# Antibody Fv designs against mannose-6-phosphate isomerase

The target is mannose-6-phosphate isomerase, possibly a single domain of it. The site spans several strands, their adjoining loops and a helical edge, with hydrophobic side chains among charged ones.

Target sequence: MKNDNFRTALWTGKFLQLTLMSIEDEIGVEMHPNLDQFIRLEQGEGIIMMGDSRDNLNFRRKVRDAYAIIIPAGIWHNLINTGREPIKLYSIYAPPQHPWGTVHETREDAEENH

Starting Fv: VH: EVQLVESGGGLVQPGGSLRLSCAASGFKFSNYGIHWVRQAPGKGLEWVAGIQIFSGKTYYADSVKGRFTISADTSKNTAYLQMNSLRAEDTAVYYCARNKYTTSSGLEYWGQGTLVTVSS VL: DIQMTQSPSSLSASVGDRVTITCRASQDINFALAWYQQKPGKAPKLLISWADILQSGVPSRFSGSGSGTDFTLTISSLQPEDFATYYCQQFFNYPYTFGQGTKVEIK

Structure prediction before any mutation:
């Protein structure tokens, strides 16, 4: 996958959005109340954290390339990079989360733009 | 470039009060947890208090609960530890530290520490 | 609250020795465990996070293992700069808690 941006919205349909991500340190803690999210790791290794509140992410699992993660709507989560290379992944939001054509070059850019 | 700088330590009498400050720079302050960890002379590390700045939730060790209050001022990128009803056993170097990530994790970034001495 | 118990409290070793320090949690903490090194007058330095993930810039002679309640820090060949005090710390639940420390001294 040719993506070095933190997030690139590659395809946005009516019901699904495909994004590519490159994670140097972490996605950052977040929650999506009205969508489910699928993540497939293509490169790297990390830890997925999930829970019922921002400061109570008690579900913690090691993940690596070829792993898939399902994040139900309303679940707080973060993906942490524990390897020496960026995590490369694709994510599917159902329904779409980000504006059509979104590009965030860095995690800081994504935090500024929400 | 992440920096944490403690200040406000000093000598105080038992029963007195003191406020420590932790000035932060080099990161988005509201996204992280800030913690106070203390070390009495010749003793081990003791976690004292933590704040998850985004939510404002605070947590305390049993040894300080009810006497110490952790807080943060996001406009100044500064966390505080208000220490009341100080006792001799509170004598320690107080470090502030930040989680490595925006969620629960090891403490990668530490300040230089500030000494608090509680003595008559 | 989760109690962390380190063993031994201190040890004497020579340069080149293999050193093993253990840490036991009073309940299952999964792999939410960190190891720190501290030298006199300095802040602690994070060596290992998530039980076995070596931090950037930390020499490969350091390794961590374990999950659940039993954890180990190993120094495969002790160097002069490794004489220090080592702490384990759980970050599974608040309050965070440290082990009491293990002082590694020159023999």
């Amino acid at each position: 996958m040719k993506n070095d941006n933190f997030r690139t919205a590659l395809w946005t349909g009516k019901f699904l959005q495909l994004t590519l991500m490159s994670i140097e340190d972490e996605i950052g803690v977040e929650m999506h109340p009205n969508l489910d999210q699928f993540i497939r790791l293509e490169q790297g290794e990390g830890i997925i954290m999930m829970g019922d509140s921002r400061d109570n992410l008690n579900f913690r699992r090691k993940v690596r390339d070829a792993y898939a993660i399902i994040i139900p709507a309303g679940i707080w989560h973060n993906l942490i990079n524990t390897g020496r290379e960026p995590i490369k992944l694709y994510s599917i939001y159902a329904p779409p989360q980000h504006p059509w054509g979104t590009v965030h070059e860095t995690r800081e850019d994504a935090e500024e733009n929400h | 470039e992440v920096q944490l700088v403690e200040s406000g330590g000093g000598l105080v009498q038992p029963g007195g009060s003191l406020r420590l400050s932790c000035a932060a720079s080099g990161f988005k302050f509201s996204n992280y947890g800030i913690h106070w960890v203390r070390q009495a002379p010749g003793k081990g590390l003791e976690w004292v208090a933590g704040i998850q700045i985004f939510s404002g939730k605070t947590y305390y060790a049993d040894s300080v609960k009810g006497r110490f209050t952790i807080s943060a001022d996001t406009s100044k990128n500064t966390a505080y530890l208000q220490m009341n009803s100080l006792r001799a056993e509170d004598t320690a170097v107080y470090y502030c530290a930040r989680n490595k990530y925006t969620t629960s994790s090891g403490l990668e970034y530490w300040g230089q520490g500030t000494l608090v001495t509680v003595s008559s | 609250d989760i109690q962390m118990t380190q063993s031994p409290s201190s040890l004497s070793a020579s340069v080149g020795d293999r050193v093993t320090i253990t840490c036991r949690a009073s309940q299952d903490i999964n792999f939410a465990l960190a190891w720190y090194q501290q030298k006199p007058g300095k802040a602690p330095k994070l060596l290992i996070s998530w039980a076995d993930i070596l931090q950037s810039g930390v020499p490969s002679r350091f390794s961590g293992s374990g999950s659940g309640t039993d954890f180990t820090l190993t120094i495969s060949s002790l160097q002069p700069e490794d004489f220090a005090t080592y702490y384990c710390q759980q970050f599974f639940n608040y309050p965070y808690t440290f082990g009491q420390g293990t002082k590694v001294e020159i023999k």

Binder residues carry H: (heavy chain) or L: (light chain), and target residues have no prefix. Numbering runs sequentially along each chain and follows no antibody scheme. All structures and outcomes here are computed predictions, with nothing measured in the lab.

At the start, CDR-H3 lies against E26, V29, M49, N78 and I80, while CDR-H2 meets R54 and D55 and CDR-H1 reaches the helical R107 and E111. The light chain covers I47, M49, R60 to K62 and T82. Each mutant is built on, and compared with, the best design so far, called the incumbent.

1. L:A32V changes a CDR-L1 alanine that only grazes R60. The mutant is a better predicted binder and becomes the incumbent. Valine packs against R60, probably filling space that alanine leaves open, although H:T102 loses its hydrogen bond to N78.

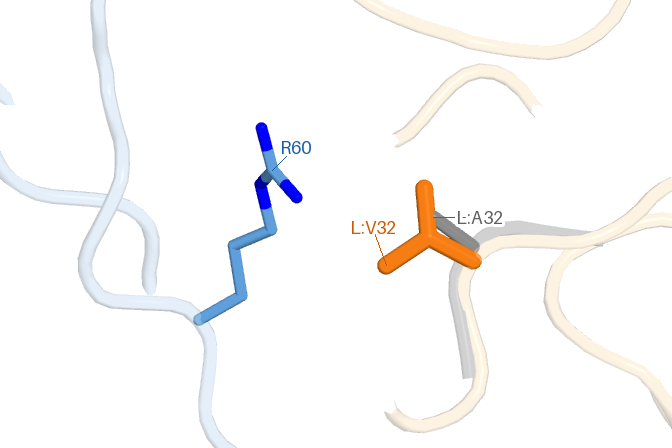
L:A32V beside R60, with the old side chain in gray, the new one in orange and target residues in blue. Each close-up shows one of several predicted models, with close polar atoms joined by dashes; only those that persist from model to model count as bonds in the text.

2. H:F54Y adds a hydroxyl to the CDR-H2 ring that rests against R54. Predicted binding is about the same, and the incumbent stays. Tyrosine rests on R54 too, which suggests that the ring supplies the contact and the hydroxyl adds little.

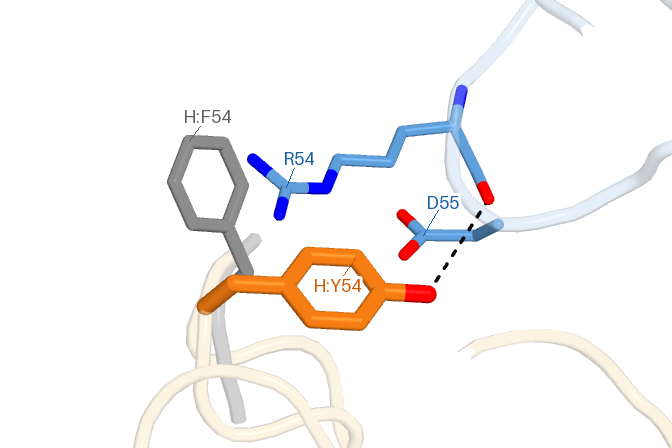
H:F54Y with target residues R54 and D55.

3. H:S104T alters a CDR-H3 serine in faint contact with M49. The predicted stability of the complex is essentially unchanged, so serine remains. Threonine also just brushes M49, and its extra methyl apparently finds nothing to grip.

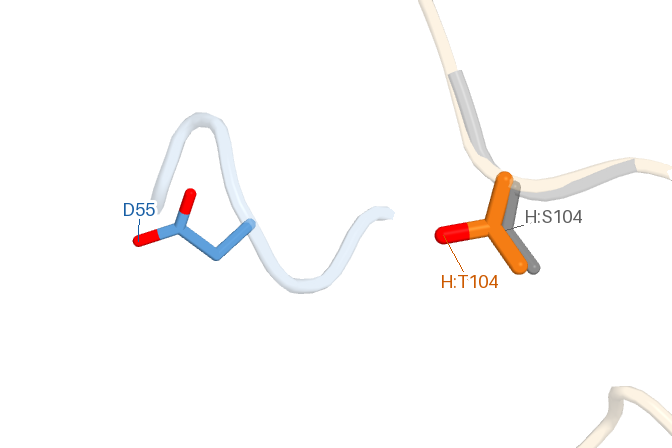
H:S104T with target residue D55.

4. H:T102I replaces a CDR-H3 threonine that packs against E26, hydrogen-bonds to it through both backbone and side chain, and bonds to the V29 backbone. The change is predicted to destabilize the complex greatly and is dropped. The mutant cannot be placed reliably on the target. Isoleucine is bulkier and lacks the hydroxyl, so it probably fits this polar spot badly.

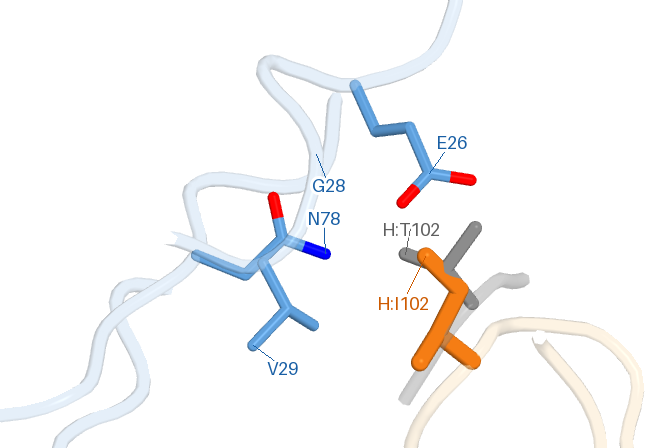
H:T102I among target residues E26, G28, V29 and N78.

5. H:N31R lengthens a CDR-H1 residue that, in the incumbent, only skims R54 and E111. The mutant is a comparable predicted binder and is not kept. Arginine forms a salt bridge with E111 and a hydrogen bond to the V29 backbone, and H:T102 gains packing against V29. Its positive charge also lies near R54, which may cancel those gains.

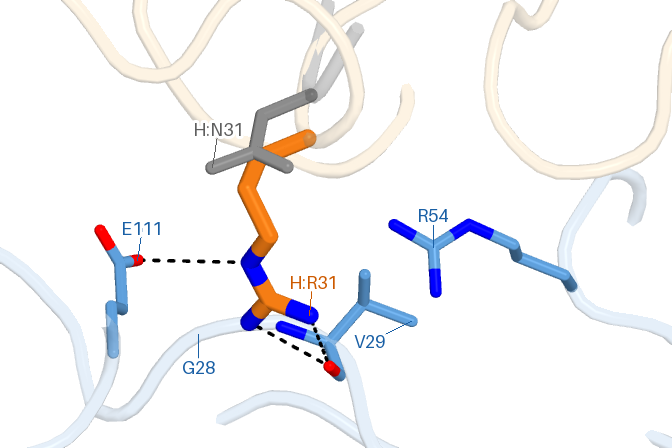
H:N31R with target residues G28, V29, R54 and E111.

6. H:Y101P/L:F31N/L:I53A changes the CDR-H3 tyrosine lying on D25, E26 and I80, the CDR-L1 phenylalanine lying on I47, R60, R61 and K62, and the CDR-L2 isoleucine against T82. This is a far poorer predicted binder, and the incumbent stands. No trustworthy binding geometry emerges. Losing aromatic packing on both chains is a plausible cause, and proline may distort the loop, but the effects cannot be separated.

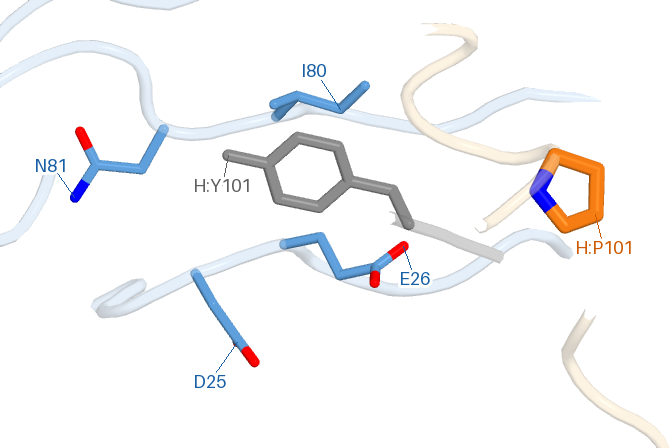
H:Y101P laid onto the earlier design's pose, near D25, E26, I80 and N81.

7. H:S30T/H:Y101R/L:F31Q replaces the same tyrosine and phenylalanine, along with a CDR-H1 serine that grazes R54. The set is predicted to destabilize the complex severely and is discarded. Its placement is too uncertain to read contacts from. Arginine might seem to suit the acidic D25 and E26, but flexible polar side chains probably substitute poorly for broad rings.

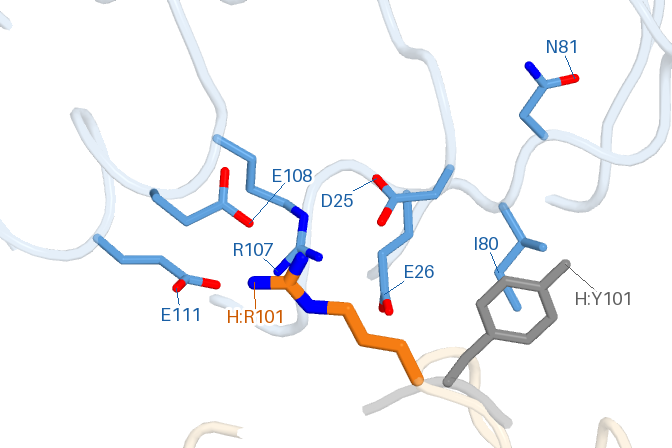
H:Y101R laid onto the earlier design's pose, with target residues including D25, E26, I80 and E111.

8. H:S55Y/H:T103E/L:F31L alters a CDR-H2 serine at the fringe of D55, the phenylalanine over I47 and R60 to K62, and a CDR-H3 threonine nestled among V29, M49, L57 and N78, hydrogen-bonded to the last. Predicted binding is much poorer, so none of these changes is kept. The Fv has no dependable position on the target. Burying glutamate among mostly hydrophobic residues is one likely cost, though the other changes may contribute.

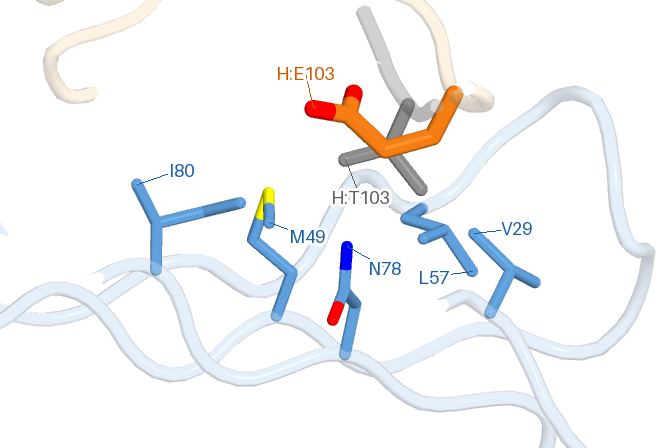
H:T103E among target residues V29, M49, L57, N78 and I80.

9. H:T103S removes a methyl from that same threonine among V29, M49, L57 and N78. The change is predicted to stabilize the complex and is carried forward. Serine keeps the N78 hydrogen bond and the M49 contact while giving up the other packing. The contacts alone do not explain the gain, though a smaller residue may ease a tight fit.

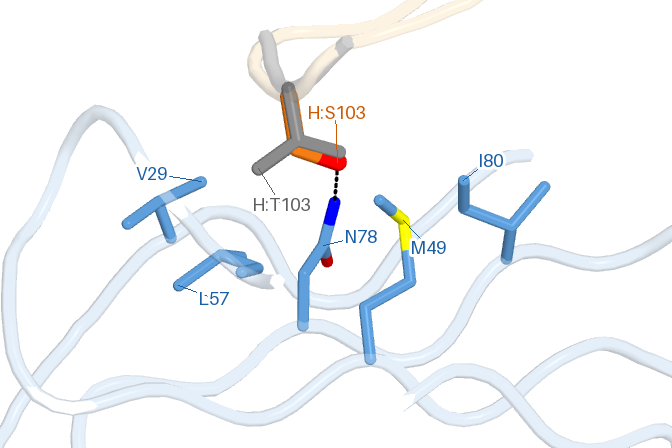
H:T103S among target residues V29, M49, L57, N78 and I80.

10. H:F54Y/H:K57T/L:Q55E changes the ring on R54, a CDR-H2 lysine that lies against D55 in a salt bridge, and a CDR-L2 glutamine with no lasting target contact. The result is a better predicted binder and takes over as incumbent. H:Y54 still rests on R54, while H:T57 and H:S55 now hydrogen-bond to D55 and H:Y59 ceases to. Since H:F54Y alone is neutral in mutant 2, the rearranged bonding around D55 is a plausible reason, but no mutant isolates it.

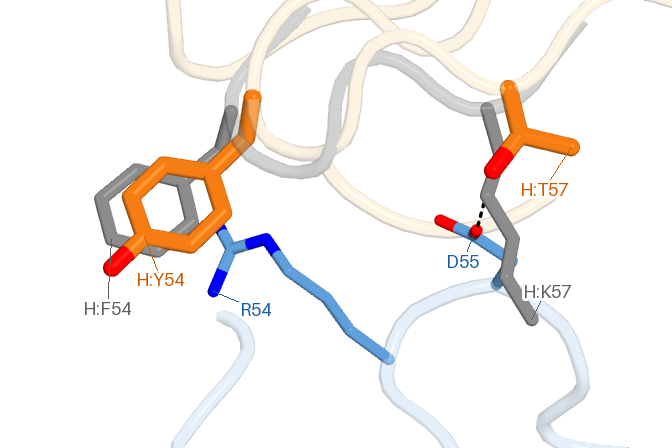
H:K57T and H:F54Y with target residues R54 and D55.

11. L:F92Y modifies a CDR-L3 residue that packs against R60 and hydrogen-bonds to it through the backbone. Predicted binding holds level, and phenylalanine stays. Tyrosine loses the packing but keeps the backbone bond, which may be the more important contact here.

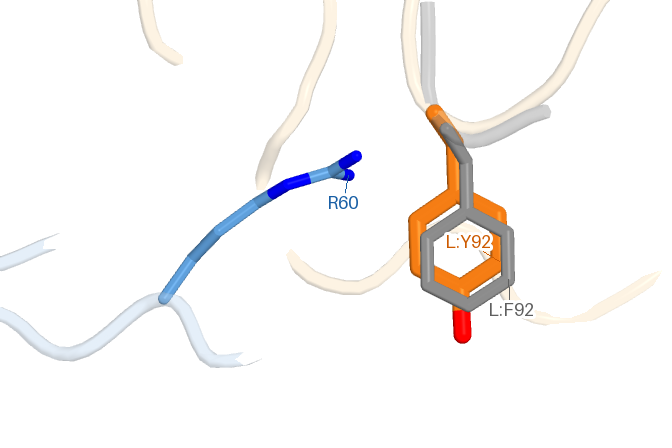
L:F92Y beside target residue R60.

12. H:Y59K/H:Y101S/L:F91M replaces a CDR-H2 tyrosine that brushes D55, a CDR-L3 phenylalanine that brushes R60, and the tyrosine on D25, E26 and I80, which here also bonds to the N81 backbone. Together they are predicted to destabilize the complex greatly, and the incumbent remains. No reliable arrangement is found. Serine cannot cover the surface that H:Y101 does, but any of the lost rings could matter.

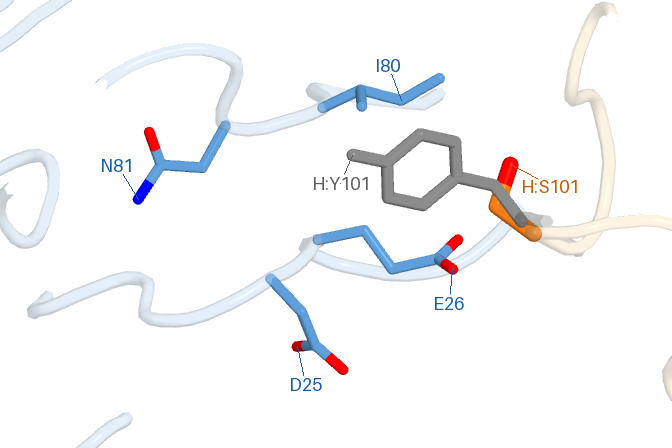
H:Y101S with target residues D25, E26, I80 and N81.

13. L:F91K changes only the CDR-L3 phenylalanine in marginal contact with R60. The mutant is a far poorer predicted binder and is set aside. Lysine's contact with R60 is just as marginal, and H:Y101 loses its bond to the N81 backbone. These contacts hardly account for so large a drop. The ring may support the neighboring loops, or a positive charge may be unwelcome near R60.

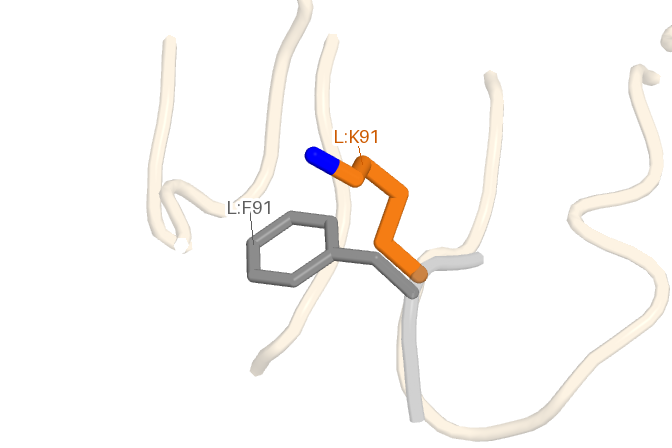
L:F91K, with no target residue close enough to be drawn.

14. H:Q52H/H:E108A/L:I53V alters a CDR-H2 glutamine against D55, a CDR-H3 glutamate without persistent target contact, and the isoleucine on T82. The combination is predicted to stabilize the complex and becomes the incumbent. Histidine both packs against D55 and hydrogen-bonds to it, valine keeps the T82 contact, and the H:T102 backbone gains a bond to R54. The added bonds may explain the gain, though no single change can be credited.

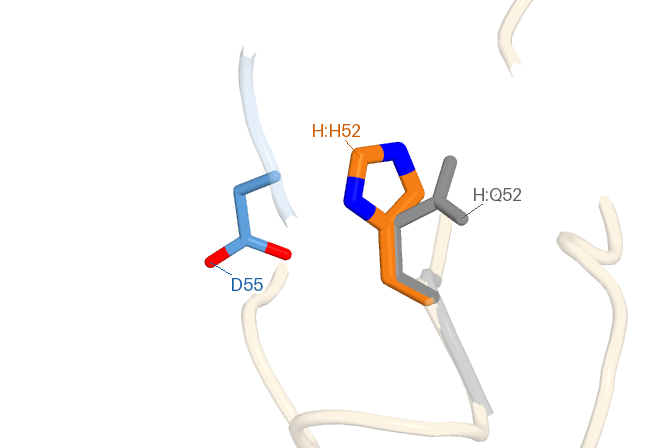
H:Q52H beside target residue D55.

15. H:Y101D/H:T102S/L:F31L changes the tyrosine on D25, E26 and I80, the threonine bonded to E26, V29 and R54, and the phenylalanine over I47 and R60 to K62. This mutant is a much poorer predicted binder and is not adopted. Its position on the target is unresolved. Aspartate would bring negative charge next to D25 and E26, and all the new side chains are smaller, so repulsion and lost packing may both play a part.

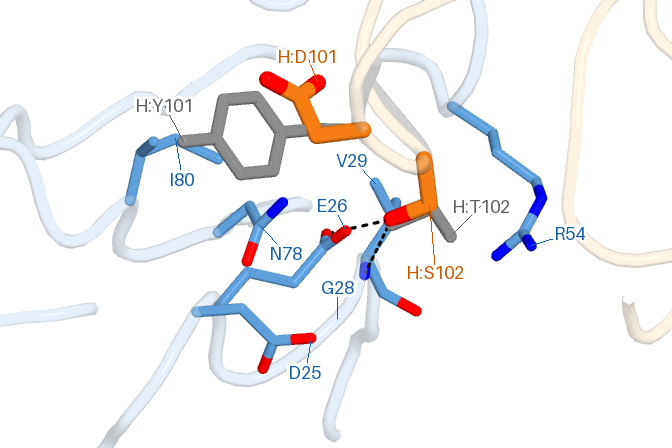
H:T102S and H:Y101D with target residues including D25, E26, V29, R54 and I80.

16. L:D52N neutralizes a CDR-L2 aspartate that forms a salt bridge with K62. The predicted stability of the complex scarcely moves, and aspartate is retained. Asparagine hydrogen-bonds to K62, so a neutral polar partner seems sufficient.

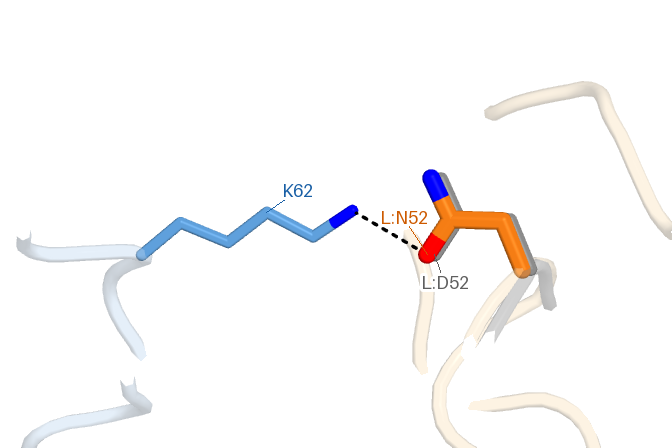
L:D52N beside target residue K62.

The best design overall is mutant 14, which carries H:Q52H/H:F54Y/H:K57T/H:T103S/H:E108A and L:A32V/L:I53V/L:Q55E. It is a far better predicted binder than the starting Fv, and its interface is modelled with confidence.

Final Fv: VH: EVQLVESGGGLVQPGGSLRLSCAASGFKFSNYGIHWVRQAPGKGLEWVAGIHIYSGTTYYADSVKGRFTISADTSKNTAYLQMNSLRAEDTAVYYCARNKYTSSSGLAYWGQGTLVTVSS VL: DIQMTQSPSSLSASVGDRVTITCRASQDINFVLAWYQQKPGKAPKLLISWADVLESGVPSRFSGSGSGTDFTLTISSLQPEDFATYYCQQFFNYPYTFGQGTKVEIK

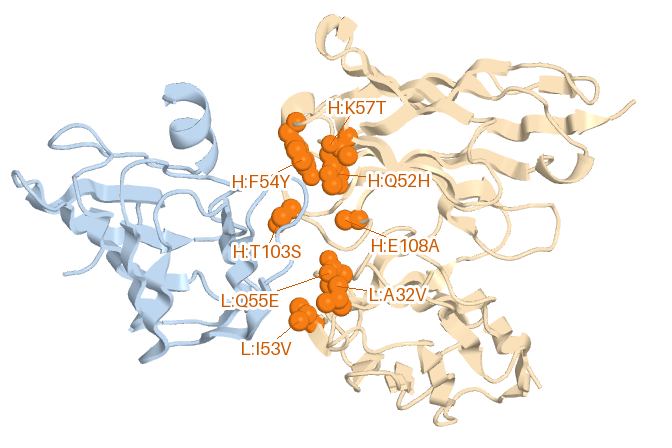
The whole final complex, with the target in pale blue, the binder in pale orange and the side chains that differ from the start as orange spheres.

Against this target, the predictions favor a CDR-H3 with a hydroxyl-bearing threonine at H:102 for E26 and the V29 backbone, and a small serine at H:103 for M49 and N78. They also appear to favor aromatic rings at H:101, over D25, E26 and I80, and at L:31, over I47 and R60 to K62, although these positions are only ever changed alongside others. Valine suits L:32 against R60, and L:W50, never varied, covers I47, M49 and I80.

Around the charged residues, the favored design offers D55 hydrogen-bonding side chains at H:52, H:55 and H:57, R54 an aromatic ring at H:54, and K62 an acidic or amide partner at L:52. The predictions argue against isoleucine at H:102, lysine in place of the ring at L:91 and, less directly, acidic residues at H:101 or H:103. Overall they favor keeping the rings and adjusting the fit around them with modest changes of size and hydrogen bonding.